# Substitutions in an antibody Fv against a YolD-like protein

The target is a YolD-like family protein from Halanaerobiaceae, or possibly one domain of it: MLKDRGNKKWTGLMLTEHRKALRKIWEHRNDIDKPVLDEQQLERLDILIKEAIRDQFKVKMVYYDQRRLYELEGKVSIKGSSLYLDNKSLDKDNIIDLVLI

The starting Fv, with VH and VL each numbered sequentially: VH: DVQLQESGPSLVKPSQTLSLTCSVTGDTFDVGILSWIRKFPGNRLEYMGYVKLDGDTYYNPSLKSRISITRDTSKNQYYLDLNSVTTEDTATYYCANHLLYYWGQGTLVTVSA VL: DIVLTQSPATLSVTPGNSVSLSCRASQSVEDWLHWYQQKSHESPRLLIKYATLLQSGIPSRFSGSGSGTDFTLSINSVETEDFGMYFCQQSYNRPKTFGGGTKLEIK

This is the structural model for those sequences.
Amino acid sequence: MLKDRGNKKWTGLMLTEHRKALRKIWEHRNDIDKPVLDEQQLERLDILIKEAIRDQFKVKMVYYDQRRLYELEGKVSIKGSSLYLDNKSLDKDNIIDLVLI
Amino acid sequence: DVQLQESGPSLVKPSQTLSLTCSVTGDTFDVGILSWIRKFPGNRLEYMGYVKLDGDTYYNPSLKSRISITRDTSKNQYYLDLNSVTTEDTATYYCANHLLYYWGQGTLVTVSA
Amino acid sequence: DIVLTQSPATLSVTPGNSVSLSCRASQSVEDWLHWYQQKSHESPRLLIKYATLLQSGIPSRFSGSGSGTDFTLSINSVETEDFGMYFCQQSYNRPKTFGGGTKLEIK
Repeated sequence: MLKDRGNKKWTGLMLTEHRKALRKIWEHRNDIDKPVLDEQQLERLDILIKEAIRDQFKVKMVYYDQRRLYELEGKVSIKGSSLYLDNKSLDKDNIIDLVLI
Repeated sequence: DVQLQESGPSLVKPSQTLSLTCSVTGDTFDVGILSWIRKFPGNRLEYMGYVKLDGDTYYNPSLKSRISITRDTSKNQYYLDLNSVTTEDTATYYCANHLLYYWGQGTLVTVSA
Repeated sequence: DIVLTQSPATLSVTPGNSVSLSCRASQSVEDWLHWYQQKSHESPRLLIKYATLLQSGIPSRFSGSGSGTDFTLSINSVETEDFGMYFCQQSYNRPKTFGGGTKLEIK
């Protein structure tokens, strides 16, 4: 809405809020449902996790979080029954792809 | 899918350096660590070593300091140098990914005077 | 180095019959044992990974068994395209090592 004598301040505020709104829409334009992996893809991930932990190699992974895919990098470890990438706890079911680096 | 292709000379003289290139095309996300393997006459396979994405290497102790594996990330190319070759280095040379799931076609290198 | 001993060195078989190829490790490699086929003038082709897991695209007549030191590749009802060399490979310890191979040939 215009707040001072109109167009100058209102245009500035409206432009700022308009850009924020467009940014939100643009950011969510790529929201996706979680990819569903078949048995062979899940087996491949289990193998690569096994390899990464044993040899202490870094990994690059595609990780699903909050309707988006992210590319993460670090070392995989197991503490108790929990899987970690460096110091971050992971949900194994959210790992979509992984490569040793 | 990923494709690996070895290239380089097919004939090298004793005492020279054998130099090979592995070119990687396709989905290179699957190739973070690149390995070299060779197959001697008589069907004996030898794992030679690897190079990681960050440049770190592992070399089979059997090759001592004669081997060097390097990479050029901008070209998706990987290189094998084997110094001071002898006729015992005659073999088919392969590049492959770390797990040895994807192999190049191999290139025969003969070391002969 | 972990030594992998394959036997027999050569196995002659009539197509349609079943065969088993042996790989014995000099120390336990747990399930870090893999099987490859290599035909003349071709690159090695992965068949079985981690002792028992069939690689994608490999016919189900191939199967693997074993753990620790003794491993077997089985081919149920051998077909003519199966003739060639077979190698086991371990990734338990560095360097990775290969067996000496078994040649599967037509009888």

All structures and binding outcomes here are computer predictions, not measurements.

## Arginine in place of VH Ile33

The thing to know about arginine in place of VH Ile33 is that it weakens the predicted interaction. Isoleucine, in CDR-H1, rests against the target's Phe57, Leu100 and Ile101, whereas the mutant cannot be placed reliably. A long, charged side chain probably suits this hydrophobic patch poorly. The starting design remains the parent sequence.

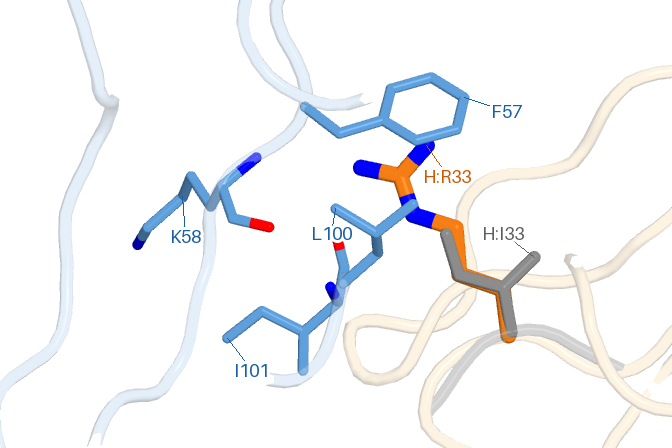
Arginine in place of VH Ile33, overlaid on the earlier pose near Phe57, Leu100 and Ile101, with the old side chain gray, the new one orange and target residues blue. Here and below, any dashes link polar atoms that lie close in one sampled model; the text follows the consensus of the predictions, so the two can differ.

## Lysine in place of VH Phe29

Once lysine replaces VH Phe29, predicted affinity is higher. The CDR-H1 phenylalanine lies against the target's Lys60, Asp97 and Val99; lysine instead forms a salt bridge with Asp97. Meanwhile VL Tyr92 settles against target Arg54, and VH Leu99 loses touch with target Leu48. A polar tip plausibly suits these partly charged surroundings better than a bare ring. This mutant becomes the parent sequence.

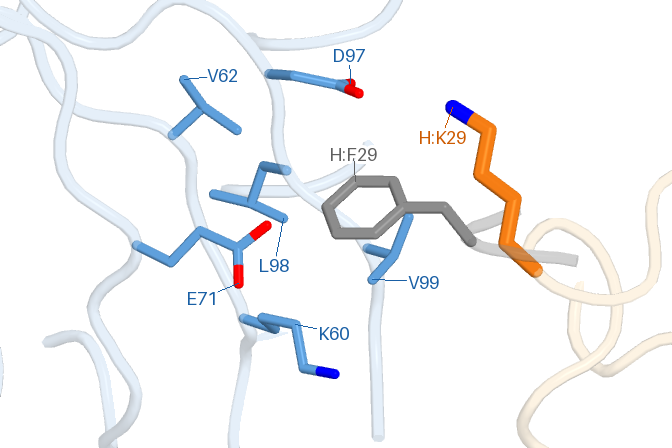
Lysine in place of VH Phe29, with target Lys60, Asp97 and Val99.

## Glutamate in place of VH Lys52

As far as modelled binding goes, glutamate in place of VH Lys52 is neutral. Either side chain at this CDR-H2 position leans on target Phe57. Since reversing the charge matters so little, the contact probably relies on the methylene groups both residues offer. Lysine stays.

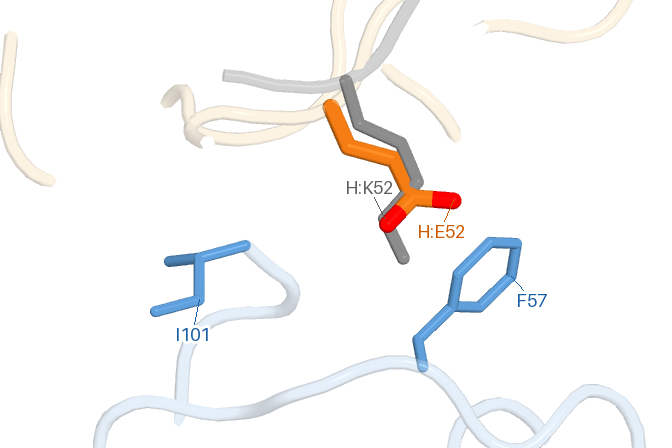
Glutamate in place of VH Lys52, with target Phe57 and Ile101.

## Glutamate in place of VL Asp31

Glutamate in place of VL Asp31 amounts to a large predicted setback. The CDR-L1 aspartate forms a salt bridge with target Lys50, while the mutant yields no trustworthy pose. The charge is conserved, so the extra methylene may upset the geometry of the pair or the loop, though we cannot see how. We keep aspartate.

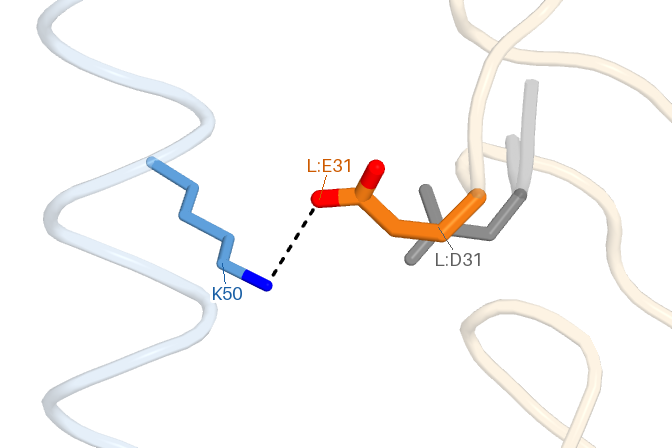
Glutamate in place of VL Asp31, with target Lys50.

## Tyrosine in place of VH Lys29

Think of tyrosine in place of VH Lys29 as neutral for predicted binding. It trades the salt bridge to target Asp97 for contact with Val99, so that bridge is apparently replaceable. Lysine and tyrosine both have a polar end that phenylalanine lacks, which may be why both are acceptable here. The parent sequence retains lysine.

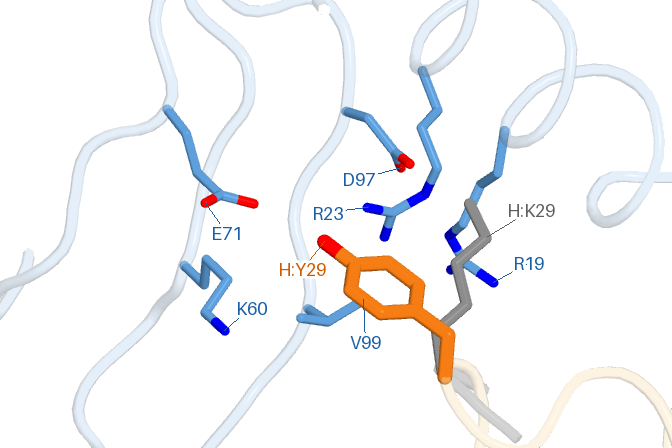
Tyrosine in place of VH Lys29, with the old binder overlaid on the new pose near target Lys60, Asp97 and Val99.

## Lysine in place of VL Arg94

What lysine in place of VL Arg94 produces, in the model, is tighter binding. This CDR-L3 position is at the fringe of the interface: arginine only brushes the target's Asp55 and Phe57, and lysine only Asp55. The charge is the same and no new bond appears, so the contacts do not explain the gain. Lys94 joins VH Lys29 in the parent sequence.

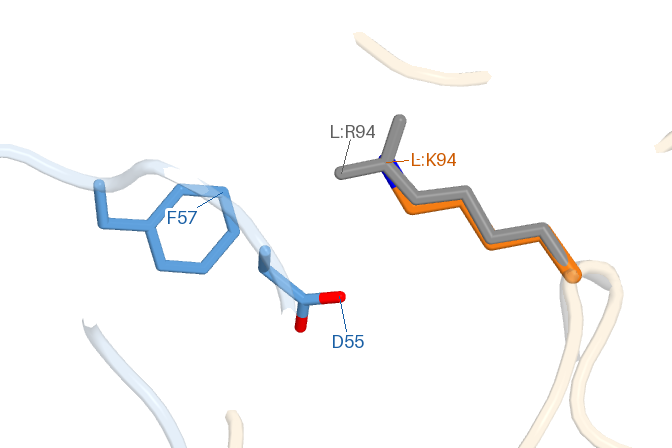
Lysine in place of VL Arg94, with target Asp55 and Phe57.

## Serine in place of VH Leu99

Serine in place of VH Leu99 weakens the predicted interaction. Leucine, in CDR-H3, lies against target Glu51, and serine hydrogen-bonds to that same residue. A hydroxyl looks like the natural partner for a carboxylate, but the bond probably fails to repay the loss of leucine's bulk and buried surface. Leucine stays.

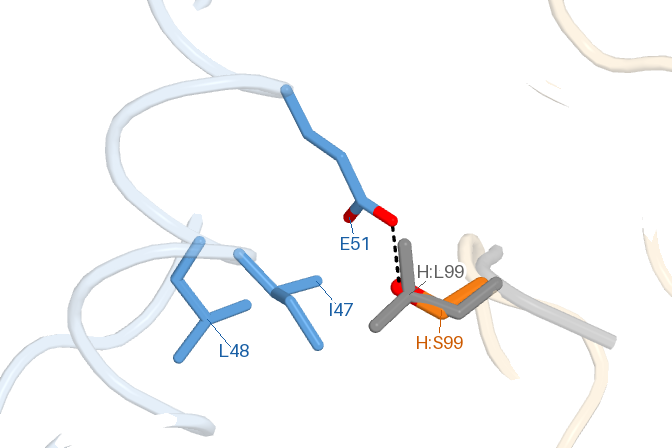
Serine in place of VH Leu99, with target Ile47, Leu48 and Glu51.

## Glutamine in place of VL Tyr92

With glutamine in place of VL Tyr92, expected affinity is essentially unchanged. Tyrosine, in CDR-L3, rests against target Arg54 and hydrogen-bonds to it through the backbone. Glutamine keeps the backbone bond but gives up the packing, and neighbouring VL Asn93 loses its own hydrogen bond to Arg54. The ring seems dispensable, but the substitution is not adopted.

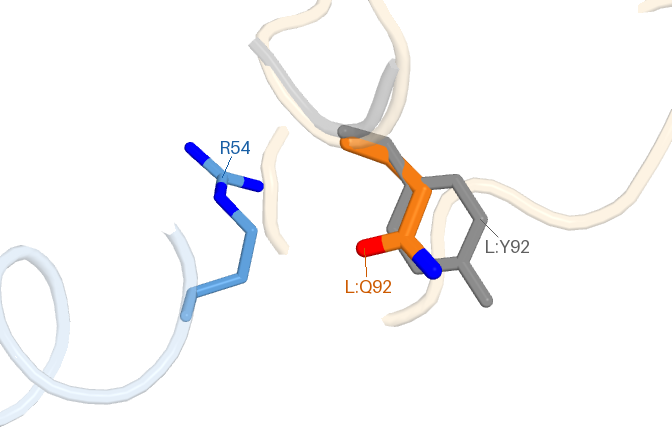
Glutamine in place of VL Tyr92, with target Arg54.

## Leucine in place of VL Lys49

For predicted binding, leucine in place of VL Lys49 is highly detrimental. This framework lysine lies along target Ile47 and forms a salt bridge with Glu43; leucine preserves only the Ile47 contact. Farther off, the salt bridges from VH Lys29 to Asp97 and VH Asp30 to Arg44 disappear, as does the VL Asn93 bond to Arg54. New contacts from VH Ile33, His98 and Leu99 do not compensate. The Glu43 pairing may help hold the whole Fv in register, and Lys49 is kept.

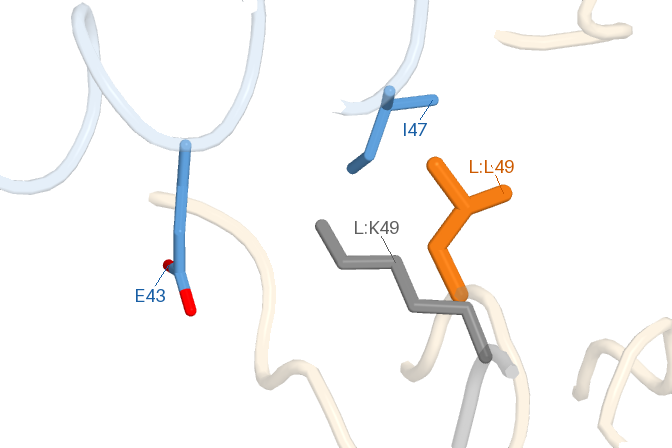
Leucine in place of VL Lys49, with target Glu43 and Ile47.

## Leucine in place of VL Tyr92

Leucine in place of VL Tyr92 comes out as a neutral change in the prediction. It merely grazes target Arg54, losing the packing and the backbone hydrogen bond, and the VL Asn93 bond goes too. Even the backbone bond, which glutamine preserved, therefore seems to contribute little. The parent sequence is unchanged.

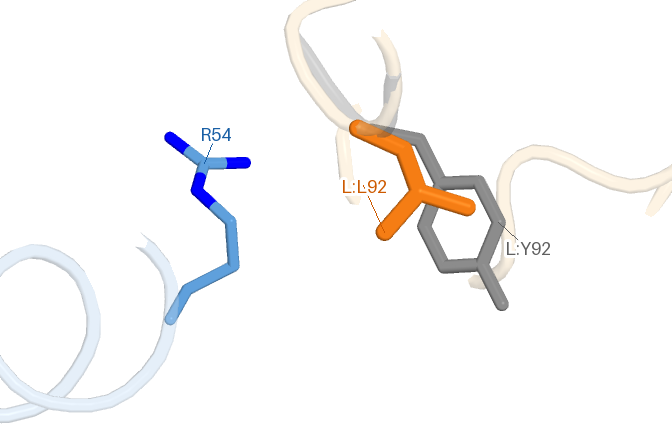
Leucine in place of VL Tyr92, with target Arg54.

## Lysine in place of VL Ser91

Think of lysine in place of VL Ser91 as a downgrade to modelled binding. The CDR-L3 serine hardly reaches target Glu51, whereas lysine lies against it and forms a salt bridge. VH Ile33 also gains contact with Ile101, and VH Leu99 with Ile47 and Leu48. These additions do not explain the loss; perhaps burying a long, charged side chain costs more than it returns. Serine stays.

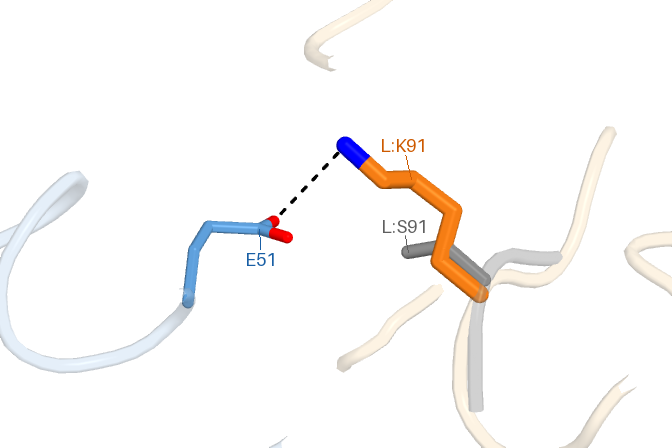
Lysine in place of VL Ser91, with target Glu51.

## Serine in place of VH Tyr50

What serine in place of VH Tyr50 produces is weaker predicted binding. The CDR-H2 tyrosine sits against target Phe57, while serine makes no consistent contact with the target. It is presumably too short to cover the phenyl ring as an aromatic partner does. We keep tyrosine.

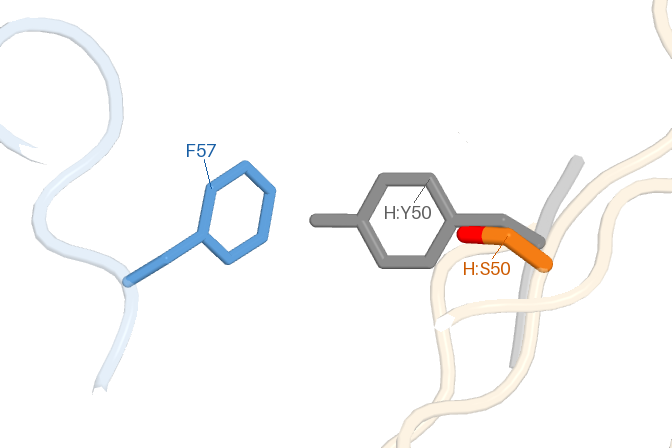
Serine in place of VH Tyr50, with target Phe57.

## Phenylalanine in place of VL Tyr92

Phenylalanine in place of VL Tyr92 leaves the predicted interaction much as it is. It reproduces both tyrosine's packing against target Arg54 and the backbone hydrogen bond, so the hydroxyl appears unnecessary. Together with the glutamine and leucine mutants, this marks a tolerant position. Tyrosine remains in the parent sequence.

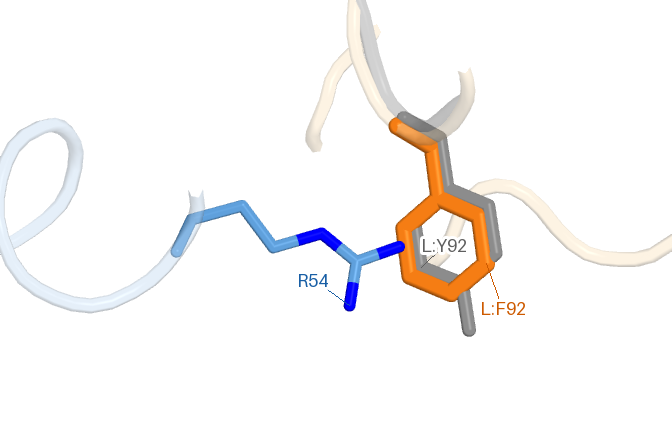
Phenylalanine in place of VL Tyr92, with target Arg54.

## Glutamine in place of VL Tyr50

Once glutamine replaces VL Tyr50, computed affinity is about the same. This CDR-L2 tyrosine covers the target's Ile47 and Lys50 and hydrogen-bonds to Glu51; glutamine retains only the Ile47 contact. VH Lys29 and Asp30 lose their salt bridges, Asp30 comes near the like-charged Asp97, and VH Leu99 leaves Glu51. In exchange, VH His98 bonds to Glu51 and VH Ile33 reaches Ile101. The contacts do not make clear why this balances out. Tyrosine stays.

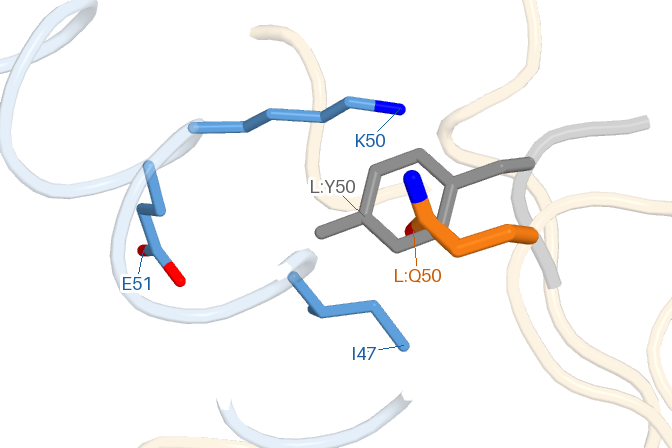
Glutamine in place of VL Tyr50, with target Ile47, Lys50 and Glu51.

## Tryptophan in place of VL Tyr50

As far as predicted binding goes, tryptophan in place of VL Tyr50 is severely detrimental. Where tyrosine fits against the target's Ile47, Lys50 and Glu51, the model finds no dependable arrangement for the mutant. The indole may be too broad for this spot on the helix, or too nonpolar. The substitution is dropped.

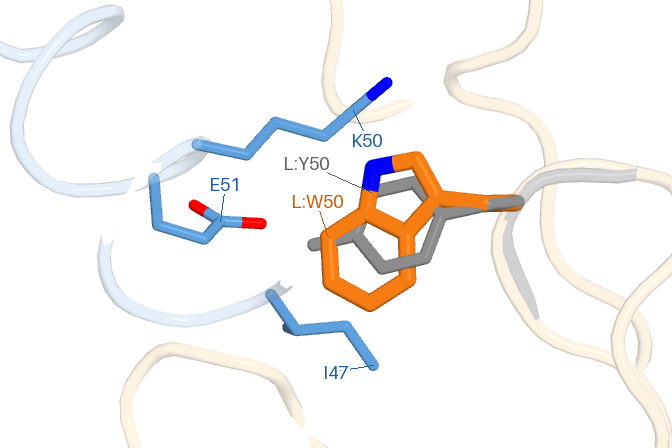
Tryptophan in place of VL Tyr50, overlaid on the earlier pose near target Ile47, Lys50 and Glu51.

## Phenylalanine in place of VL Tyr50

Phenylalanine in place of VL Tyr50 is a large setback in the prediction. The ring still covers the target's Ile47 and Lys50, but the hydrogen bond to Glu51 is gone, and new contacts from VH Ile33, His98 and Leu99 do not rescue it. Glutamine also lacks that bond and is tolerated, so its loss cannot be the whole story. More likely, a ring without a polar tip sits badly beside the charged Lys50 and Glu51. Tyrosine is retained.

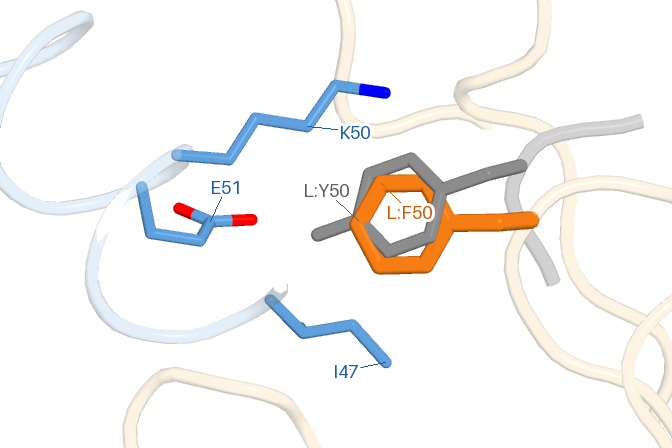
Phenylalanine in place of VL Tyr50, with target Ile47, Lys50 and Glu51.

## Asparagine in place of VH Gly32

Think of asparagine in place of VH Gly32 as a major upgrade to predicted binding. The CDR-H1 glycine makes only glancing contact with target Leu100, whereas asparagine hydrogen-bonds to its backbone. VH Lys29 now also rests against Val99, though it comes close to the like-charged Arg44. A side chain here probably fills unused space beside the target's strand and may steady the loop. This mutant becomes the parent sequence.

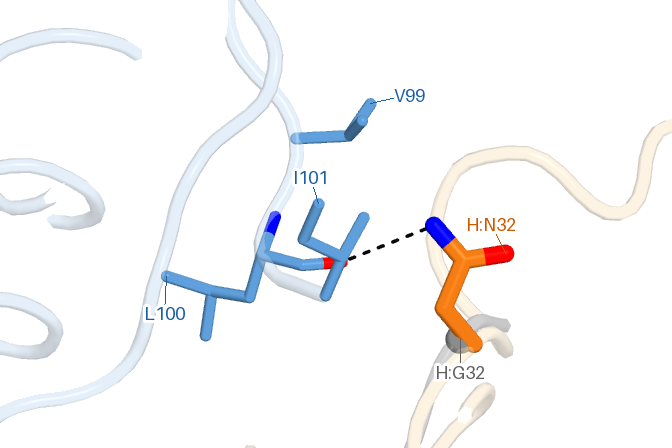
Asparagine in place of VH Gly32, with target Val99, Leu100 and Ile101.

## Isoleucine in place of VH Asn32

What isoleucine in place of VH Asn32 produces is essentially unaltered binding in the model. It exchanges the hydrogen bond to target Leu100 for hydrophobic contact with Val99 and Ile101, and VH Ile33 gains contact with Leu100 and Ile101. The advantage over glycine thus seems to come from engaging this strand by either chemistry. Asparagine stays.

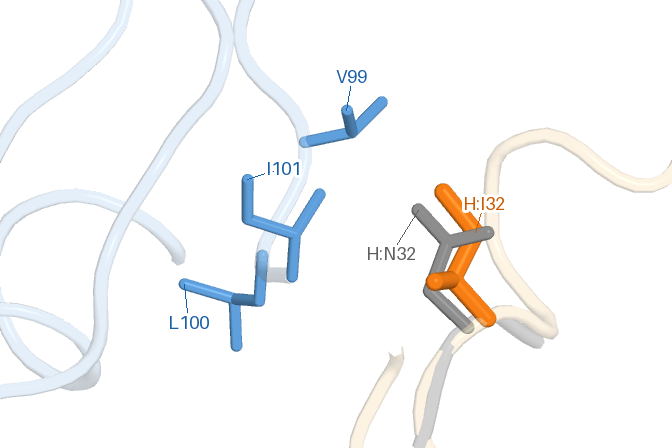
Isoleucine in place of VH Asn32, with target Val99, Leu100 and Ile101.

## The resulting Fv

The best design has lysine in place of VH Phe29, asparagine in place of VH Gly32 and lysine in place of VL Arg94. It is predicted to bind far better than the starting Fv, and its interface is modelled with confidence.

Its sequence is: VH: DVQLQESGPSLVKPSQTLSLTCSVTGDTKDVNILSWIRKFPGNRLEYMGYVKLDGDTYYNPSLKSRISITRDTSKNQYYLDLNSVTTEDTATYYCANHLLYYWGQGTLVTVSA VL: DIVLTQSPATLSVTPGNSVSLSCRASQSVEDWLHWYQQKSHESPRLLIKYATLLQSGIPSRFSGSGSGTDFTLSINSVETEDFGMYFCQQSYNKPKTFGGGTKLEIK

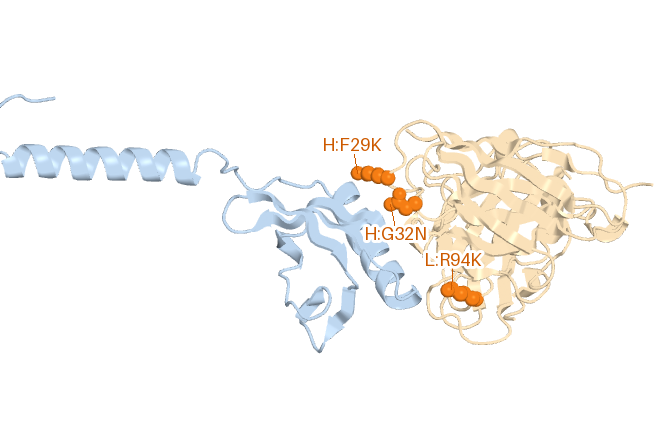
The final complex, with the target pale blue, the Fv pale orange and the side chains that differ from the start as orange spheres.

## What this target wants from a binder

Along the target's helix, the predictions favor well-fitted polar partners: lysine at VL 49 for Glu43, aspartate at VL 31 for Lys50, and tyrosine or glutamine at VL 50 over Ile47. Near Glu51 they prefer leucine's bulk at VH 99 and a small serine at VL 91. VL Trp32, lying across Lys50, Glu51 and Arg54, and VH Asp30, paired with Arg44, also belong to the interface but are untested.

At Phe57 and the C-terminal strand, the predictions favor hydrophobic cover from VH Ile33 and Tyr50, asparagine or isoleucine rather than glycine at VH 32, and lysine or tyrosine rather than phenylalanine at VH 29. VH 52 and VL 92 accept the alternatives tried, and VL 94 prefers lysine to arginine for no evident reason.

The changes to avoid, by these predictions, are arginine at VH 33, shrinking VH Tyr50 or Leu99 to serine, lengthening VL Asp31, removing the charge of VL Lys49, lysine at VL 91, and phenylalanine or tryptophan at VL 50. A new bond is not enough in itself: both substitutions that form their own new bond to Glu51 lower the predicted affinity.